# Editing an antibody Fv against bacterial arsenate reductase

The target is bacterial arsenate reductase: MKNQILHNPRCSKSRAALELLNQREVDVAVVDYQQNPPGKDELREILRLLDKKPLEVIRVNDGLFSELGLAEDNGYSDEQWLDVLAAHPGLLERPIVIYNGKAAIGRPIENVMAIL

The starting Fv, numbered sequentially along each chain: VH: DVQLQESGPSLVKPSQTLSLTCSVTGDSISRGGWSWIRKFPGNRLEYMGYVEDGGSTFYNPSLKSRISITRDTSKNQYYLDLNSVTTEDTATYYCANGHLEYWGQGTLVTVSA VL: DIVLTQSPATLSVTPGNSVSLSCRASQSIDIFLHWYQQKSHESPRLLIKYASKLESGIPSRFRGRGRGTRFRLSINSVETEDFGMYFCQQNLSDLLTFGGGTKLEIK

This is the structural model for those sequences.
Amino acid sequence: MKNQILHNPRCSKSRAALELLNQREVDVAVVDYQQNPPGKDELREILRLLDKKPLEVIRVNDGLFSELGLAEDNGYSDEQWLDVLAAHPGLLERPIVIYNGKAAIGRPIENVMAIL
Amino acid sequence: DVQLQESGPSLVKPSQTLSLTCSVTGDSISRGGWSWIRKFPGNRLEYMGYVEDGGSTFYNPSLKSRISITRDTSKNQYYLDLNSVTTEDTATYYCANGHLEYWGQGTLVTVSA
Amino acid sequence: DIVLTQSPATLSVTPGNSVSLSCRASQSIDIFLHWYQQKSHESPRLLIKYASKLESGIPSRFRGRGRGTRFRLSINSVETEDFGMYFCQQNLSDLLTFGGGTKLEIK
């Protein structure tokens, strides 16, 4: 999987992570994941690198989560949660940095520092 | 470009709720983060919290039992409610975007009997 | 909380001279320090973001440096419009904190 940041330019944490990468001269592809969402297979690889289940990277406090009638304890399998993420990229937690076979969610930003 | 303007009462009685509105023009509050900050007499700045896209919030732990930040995306406004105020809540209150690049002009709120 | 300590509290300078203001963090904040100017009866104005990145529209006589726990704001050839309060602010954590400020005044 290529070195990249799954980026939201309106998100202050995402902008902070990108600035950290730039100032440390770490070259990664900047992917606006809402315009160019990862497919289901890409999401599986990202989750594997993060060592996380799909629900752990869903923004459950986002209003879209409740609008879709979802609940954390609704009995969905990991595969069903993955289907939700693939269908609704706006629910993906951000930023996600992928660098040399490692991945981190930049919340807190120290997670990104740890993989550089 | 982006402009923020605070509005609300300038005088609030102790034990009441301080309620302020931030009106935003030149950007949509449905995207990004939107903050409240206050400046006490003596030039001390305190970050109060934010609301971000999707409606998620963060509150300063020193305020978390008393503070609420909400928004109305149809009016392009977001709000501060601070419950159970005391004279120690007297400050100039600012709204700002999540990166603190654009600030409102500030509104002085005095808490007094 | 991440505590930011600014020094000196007051700095007197003759216009045309250069100054340096300090900000020290209680723990490492890497590059996540920002500088603001606030004049009387005005809102804070962002000068420098991410320790060293000059904000658009800010004169090049302002310069930020530092990483980790120690940061400086330099003003080369201070102009009369530069007098006022200067604050550092960190955003490493969601709980943003500000320094106590440095007052830059005419000597």
């Amino acid at each position: 999987m290529k070195n990249q940041i799954l980026h939201n330019p309106r998100c202050s944490k995402s902008r902070a992570a990108l600035e950290l990468l730039n100032q440390r001269e770490v070259d990664v592809a900047v992917v606006d994941y809402q315009q160019n969402p990862p497919g289901k297979d890409e999401l599986r690889e990202i989750l594997r690198l993060l060592d996380k289940k799909p629900l752990e990277v869903i923004r459950v406090n986002d209003g879209l989560f409740s609008e879709l009638g979802l609940a954390e304890d609704n009995g969905y399998s990991d595969e069903q949660w993955l289907d939700v993420l693939a269908a609704h990229p706006g629910l993906l937690e951000r930023p996600i940095v992928i660098y040399n076979g490692k991945a981190a969610i930049g919340r807190p930003i120290e997670n990104v520092m740890a993989i550089l | 470009d982006v402009q923020l303007q605070e509005s609300g009462p300038s005088l609030v009685k102790p034990s009441q709720t301080l309620s302020l509105t931030c009106s935003v023009t030149g950007d949509s509050i449905s995207r990004g983060g939107w903050s409240w900050i206050r400046k006490f007499p003596g030039n001390r700045l305190e970050y109060m919290g934010y609301v971000e896209d999707g409606g998620s919030t963060f509150y300063n732990p020193s305020l978390k039992s008393r503070i609420s930040i909400t928004r109305d995306t149809s009016k392009n406004q977001y709000y501060l409610d601070l419950n159970s105020v005391t004279t120690e809540d007297t400050a100039t209150y600012y709204c700002a975007n999540g990166h603190l690049e654009y600030w409102g002009q500030g509104t002085l709120v005095t808490v007094s009997a | 909380d991440i505590v930011l300590t600014q020094s000196p509290a007051t700095l007197s300078v003759t216009p045309g001279n250069s100054v340096s203001l300090s900000c020290r963090a209680s723990q490492s904040i890497d590059i996540f320090l920002h500088w603001y100017q606030q004049k009387s009866h005005e809102s804070p104005r962002l000068l420098i973001k991410y320790a060293s990145k000059l904000e658009s529209g800010i004169p090049s006589r302002f310069r930020g440096r530092g990483r980790g726990t120690r940061f400086r704001l330099s003003i080369n050839s201070v102009e009369t419009e530069d007098f006022g309060m200067y604050f550092c602010q960190q955003n490493l954590s969601d709980l943003l904190t500000f320094g106590g400020g440095t007052k830059l005044e005419i000597k």

All structures and binding outcomes here are computed, and none is measured.

## CDR-H3 and the light-chain loops

The first variant is heavy-chain H99→D in CDR-H3. The histidine rests against the target's helical residues S12 and R15 and hydrogen-bonds to R15. Following the edit, the complex is predicted to be more stable, so this becomes the working design.

D99 forms a salt bridge with R15, while heavy-chain E101 loses its own bridge to that arginine and light-chain K49 no longer sits close to it. A carboxylate probably suits R15 better than a mostly neutral histidine, and less repulsion from K49 may also help.

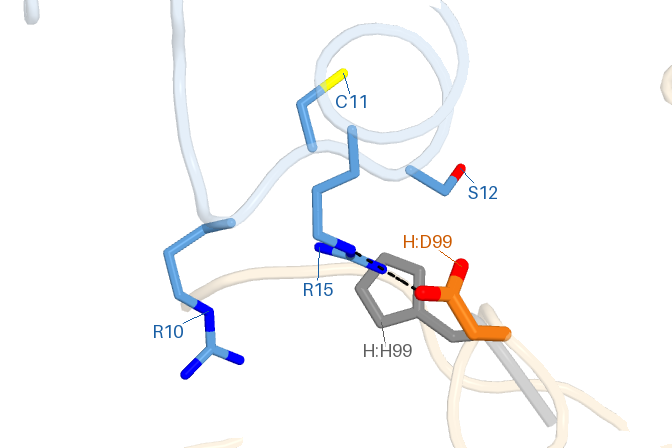
Heavy-chain H99→D, with the old side chain in gray, the new one in orange, and target R10, C11, S12 and R15 in blue. Dashes in these pictures mark polar contacts in a single prediction; the text counts only contacts that most of the models share.

Light-chain I31→V shortens a CDR-L1 residue that lies against target E19, L20 and Q23. Introduced into the working design, it produces a loss in predicted binding, and I31 stays. Valine reaches only Q23, which suggests that isoleucine's extra carbon helps span this helical surface. A new bridge from heavy-chain E52 to target R59 does not make up the difference.

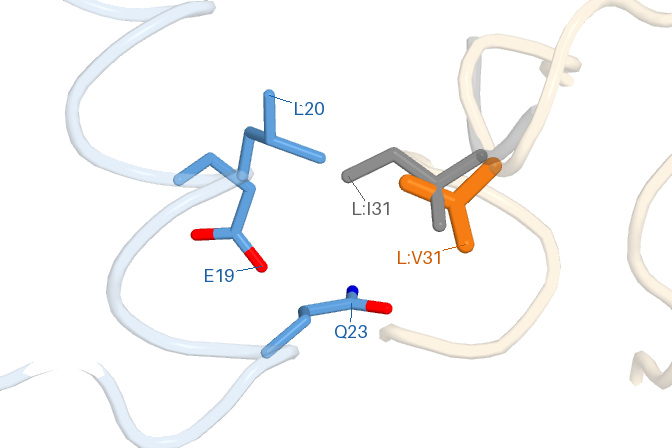
Light-chain I31→V beside target E19, L20 and Q23.

Light-chain D94→A replaces the CDR-L3 aspartate that pairs with target K13. This variant is expected to bind far less avidly than the working design.

Alanine makes no lasting contact, and the heavy chain is affected too. Its R31 and G54 lose backbone hydrogen bonds to target R10 and G63, and its E52 loses a bridge to target R94, although its D53 gains one to target R59. The K13 pairing may therefore help seat the whole Fv.

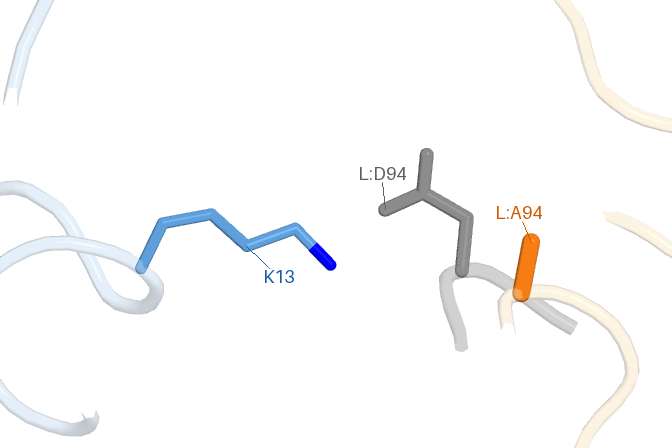
Light-chain D94→A beside target K13.

Light-chain D94→Y puts an aromatic ring in place of that same partner of K13. Checked in silico, it looks like a downgrade, so D94 stays. Tyrosine leans on target K13 and R107, and heavy-chain D53 again bridges to target R59. The added surface contact may explain why the penalty is milder than with alanine, but it apparently cannot replace the charge.

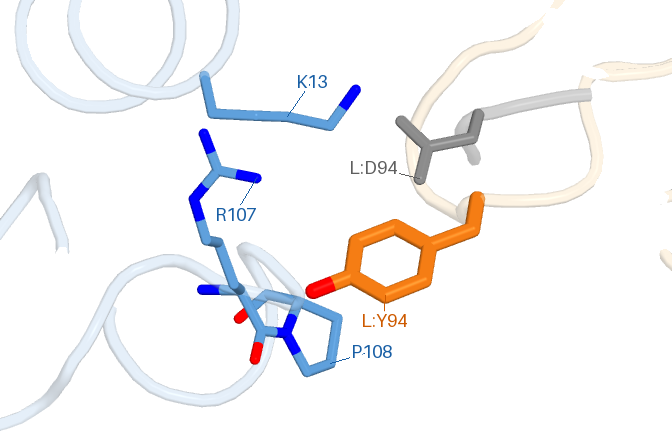
Light-chain D94→Y with target K13, R107 and P108.

Light-chain K53→Y changes a CDR-L2 lysine that forms a salt bridge with target E19. After this edit, the modelled complex is much less stable, and K53 is retained. Tyrosine touches and hydrogen-bonds to both E19 and Q23 on the target, and heavy-chain E52 gains a bridge to target R59. These contacts do not explain so large a drop, though the rigid ring may be hard to accommodate.

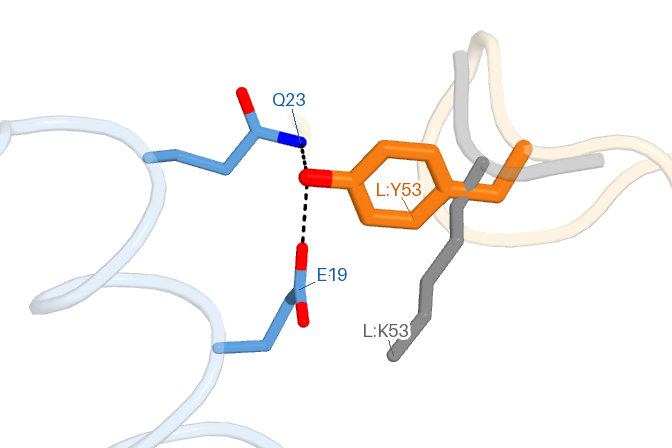
Light-chain K53→Y beside target E19 and Q23.

## The contacts at target R10 and Q23

Heavy-chain D27→Y replaces the CDR-H1 aspartate paired with target R10. In the working design, it produces a loss in computed binding and is dropped. Tyrosine only grazes R10, and the backbone hydrogen bond between heavy-chain R31 and R10 disappears. The acid probably helps hold R10 next to R31, where two positive charges would otherwise repel.

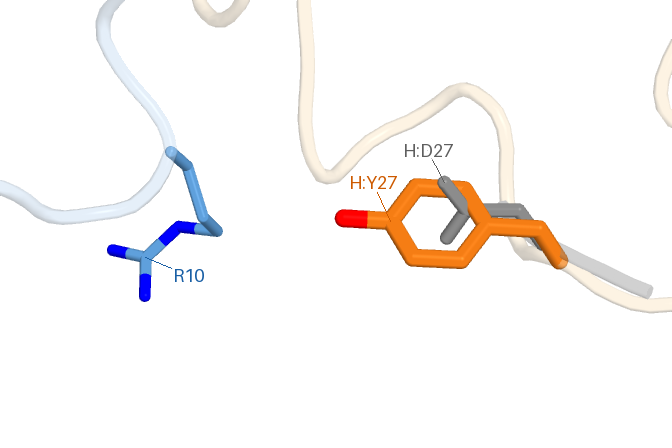
Heavy-chain D27→Y beside target R10.

Light-chain S52→N alters a CDR-L2 serine that just brushes target Q23. The variant is predicted to bind about as avidly as the working design and is not carried forward. Asparagine does hydrogen-bond to Q23, but such a bond may be worth little more than the bonds to water it replaces.

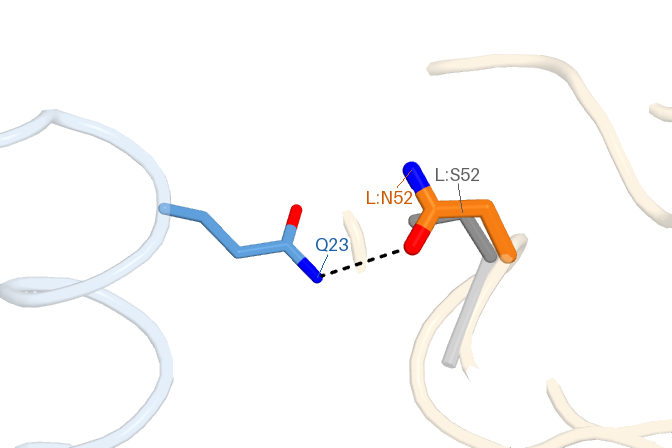
Light-chain S52→N beside target Q23.

## The loops facing target R10 through L20

Heavy-chain G98→D adds a side chain in CDR-H3, where glycine has no consistent contact with the target. In silico, this looks like a major upgrade, and it joins D99 in the working design.

D98 sits against target S12 and forms a salt bridge with R15, while heavy-chain D53 gains a bridge to target R59. Arginine's broad guanidinium group can engage more than one carboxylate, so the neighboring acids probably share R15 productively.

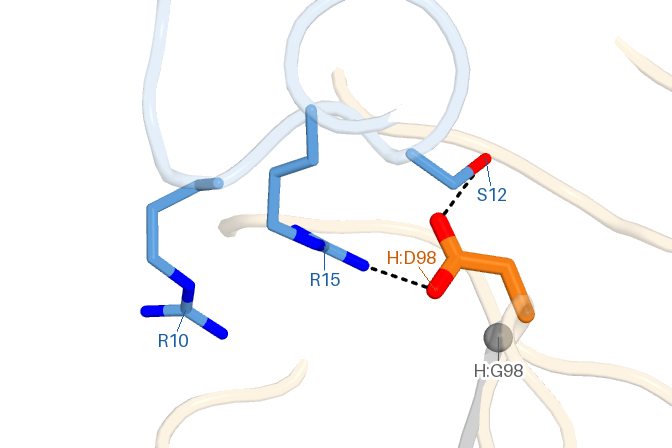
Heavy-chain G98→D with target R10, S12 and R15.

Light-chain F32→D replaces a CDR-L1 ring nestled against target A16, L20, I109 and M113. Following the edit, the complex is predicted to be far less stable, so F32 stays. Aspartate finds no steady partner. The likely cost is the loss of hydrophobic contact, along with a charge placed near side chains that cannot stabilize it.

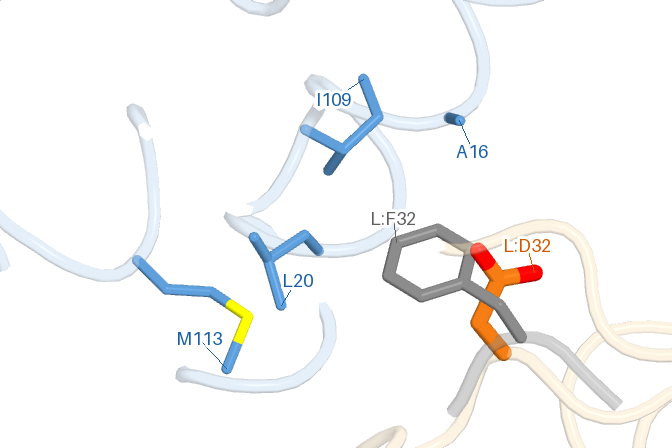
Light-chain F32→D with target A16, L20, I109 and M113.

Heavy-chain G32→A adds a methyl group to a CDR-H1 position in marginal contact with target R10. It produces essentially no net change in modelled binding, and the working design keeps glycine. Alanine still only skims R10. Heavy-chain D98 gains a hydrogen bond to the backbone of target S12, with no evident benefit.

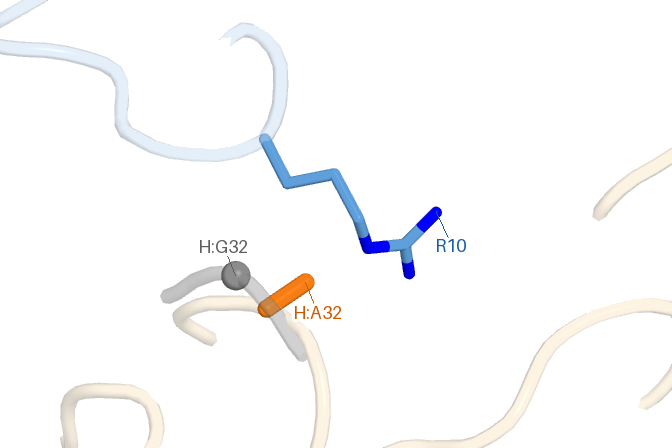
Heavy-chain G32→A beside target R10.

Heavy-chain D99→T exchanges one of the acids bridging to target R15 for a neutral, polar residue. This Fv is expected to bind less avidly than the working design, so D99 remains. Threonine touches target S12 and hydrogen-bonds to R15, much as histidine does. Both lose to aspartate, which points to charge as the useful feature.

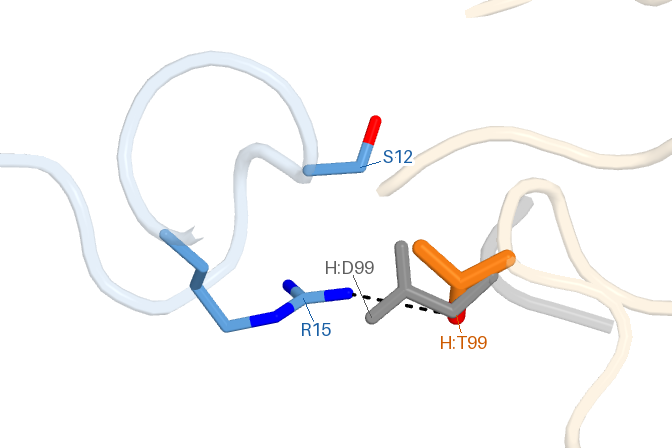
Heavy-chain D99→T beside target S12 and R15.

Heavy-chain D98→T makes the same swap next door, where aspartate contacts target S12 and pairs with R15. Computationally, it looks like a downgrade, and D98 is kept. Threonine hardly engages either residue. With both glycine and threonine falling short here, the second acid seems to make a contribution of its own.

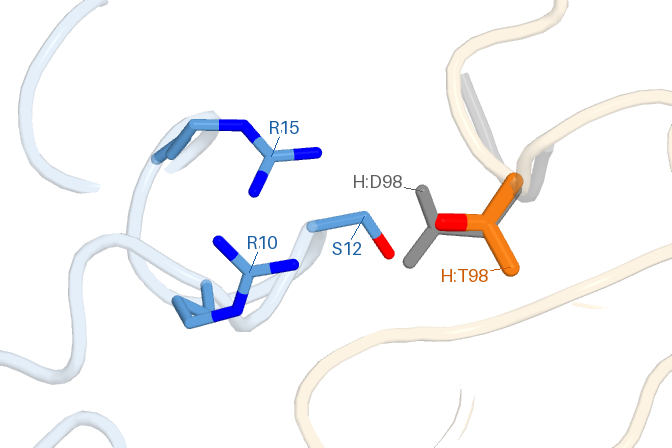
Heavy-chain D98→T with target R10, S12 and R15.

## CDR-H2 and CDR-L2

Heavy-chain D53→A trims a CDR-H2 residue that has salt bridges to target R59 and R94, plus a backbone hydrogen bond to R59. With this edit, the computed complex is less stable, and D53 stays. The bond to R59 survives, but both bridges go, as does the backbone hydrogen bond between heavy-chain R31 and target R10. This basic patch appears to need the carboxylate as well as the backbone contact.

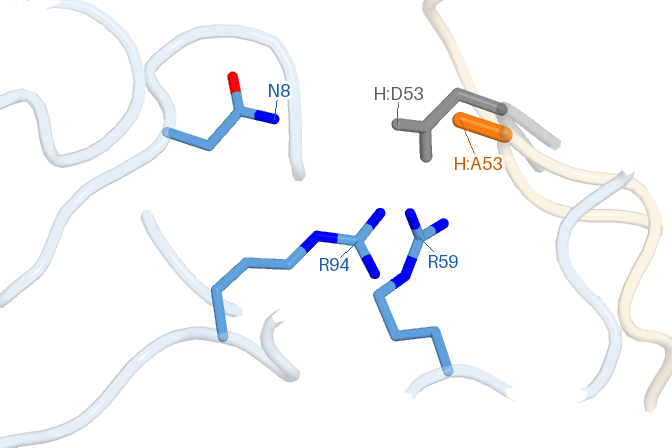
Heavy-chain D53→A with target N8, R59 and R94.

Light-chain S52→T returns to the serine at the fringe of target Q23. Introduced into the working design, it leaves predicted binding about the same and is not adopted. Threonine's contact is just as faint. Since serine, asparagine and threonine fare alike, this position probably contributes little.

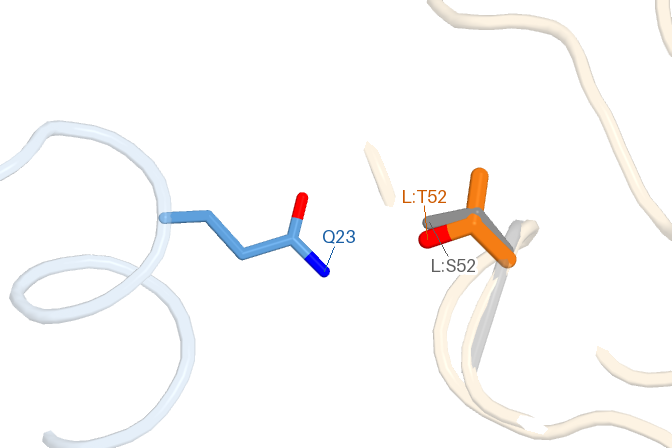
Light-chain S52→T beside target Q23.

Light-chain K53→Q removes the charge that pairs with target E19. According to the prediction, this variant should bind about as avidly as the working design, which keeps K53. Glutamine hydrogen-bonds to E19, and that seems sufficient. The tyrosine penalty at this position is therefore more plausibly about shape or bulk than lost charge.

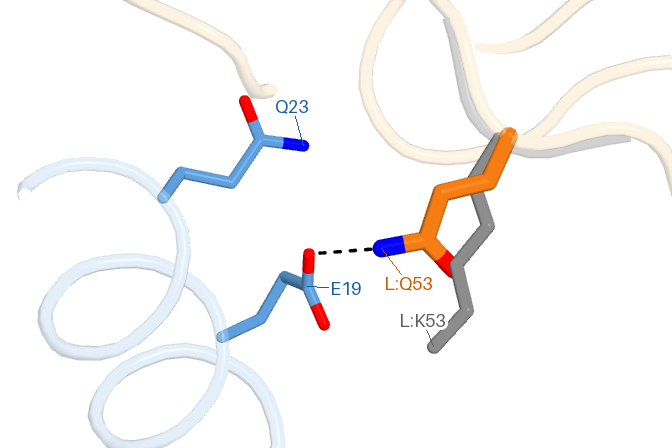
Light-chain K53→Q beside target E19 and Q23.

Heavy-chain S56→I enlarges a CDR-H2 serine that scarcely reaches the target's loop residues N61 and D62. Checked in silico, it looks like an upgrade and enters the working design.

Isoleucine settles against both residues, although heavy-chain D53 loses its salt bridge to target R59. Even polar residues offer carbon atoms for a nonpolar side chain to rest on, and the closer fit probably outweighs the lost bridge.

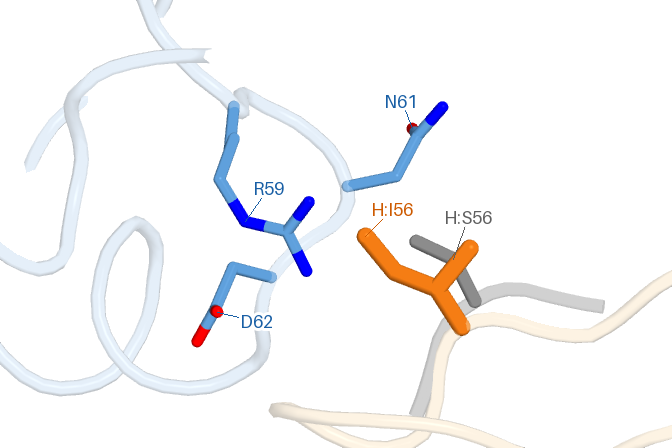
Heavy-chain S56→I with target R59, N61 and D62.

Heavy-chain G54→V changes a CDR-H2 glycine whose backbone hydrogen-bonds to that of target G63. Following the edit, the modelled complex is far less stable, so G54 stays.

Valine contacts target D62, but the G63 bond is gone. Heavy-chain E52 loses its bridge to target R59, heavy-chain D53 trades its backbone bond to R59 for a salt bridge, and heavy-chain I56 comes away from D62. Glycine likely permits a close approach or backbone shape that a branched side chain prevents.

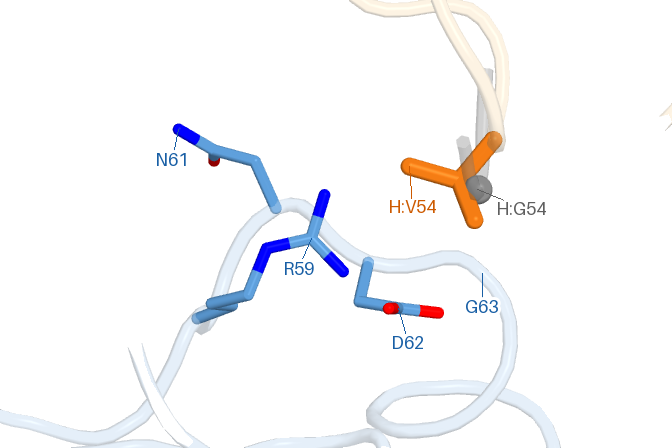
Heavy-chain G54→V with target R59, N61, D62 and G63.

## The whole interface

The best design overall is heavy-chain S56→I + G98→D + H99→D, with the light chain unchanged. It is predicted to bind far better than the starting Fv, and its interface is modelled with confidence.

Its sequence: VH: DVQLQESGPSLVKPSQTLSLTCSVTGDSISRGGWSWIRKFPGNRLEYMGYVEDGGITFYNPSLKSRISITRDTSKNQYYLDLNSVTTEDTATYYCANDDLEYWGQGTLVTVSA VL: DIVLTQSPATLSVTPGNSVSLSCRASQSIDIFLHWYQQKSHESPRLLIKYASKLESGIPSRFRGRGRGTRFRLSINSVETEDFGMYFCQQNLSDLLTFGGGTKLEIK

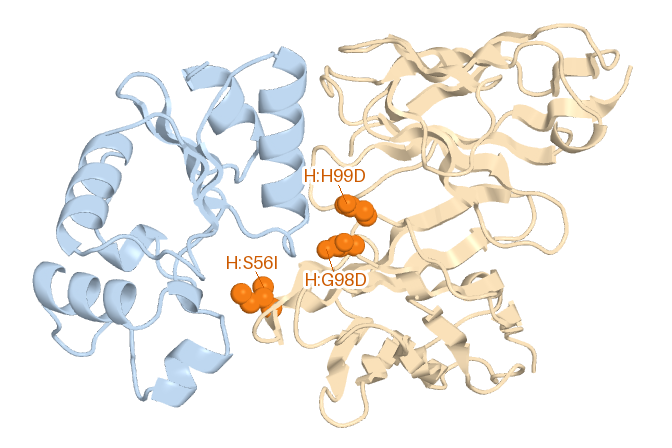
The final complex, with the target in pale blue, the Fv in pale orange, and heavy-chain I56, D98 and D99 as orange spheres.

The predictions favor acids facing this target's basic residues. Heavy-chain D98 and D99 meet target R15, heavy-chain D27 meets R10, heavy-chain D53 meets the R59 and R94 patch, and light-chain D94 meets K13. Every uncharged alternative tried at these positions weakens predicted binding.

They also favor well-fitted nonpolar side chains: light-chain F32 on the target patch around A16, I109 and M113, light-chain I31 along target E19 and Q23, and heavy-chain I56 against target N61 and D62. Light-chain position 53 does equally well with lysine or glutamine, both flexible hydrogen-bond donors, while light-chain 52 and heavy-chain 32 tolerate the small substitutions tried.

The predictions argue against putting an acid on the hydrophobic patch, shortening light-chain I31, placing tyrosine at light-chain 53, or giving heavy-chain G54 a branched side chain.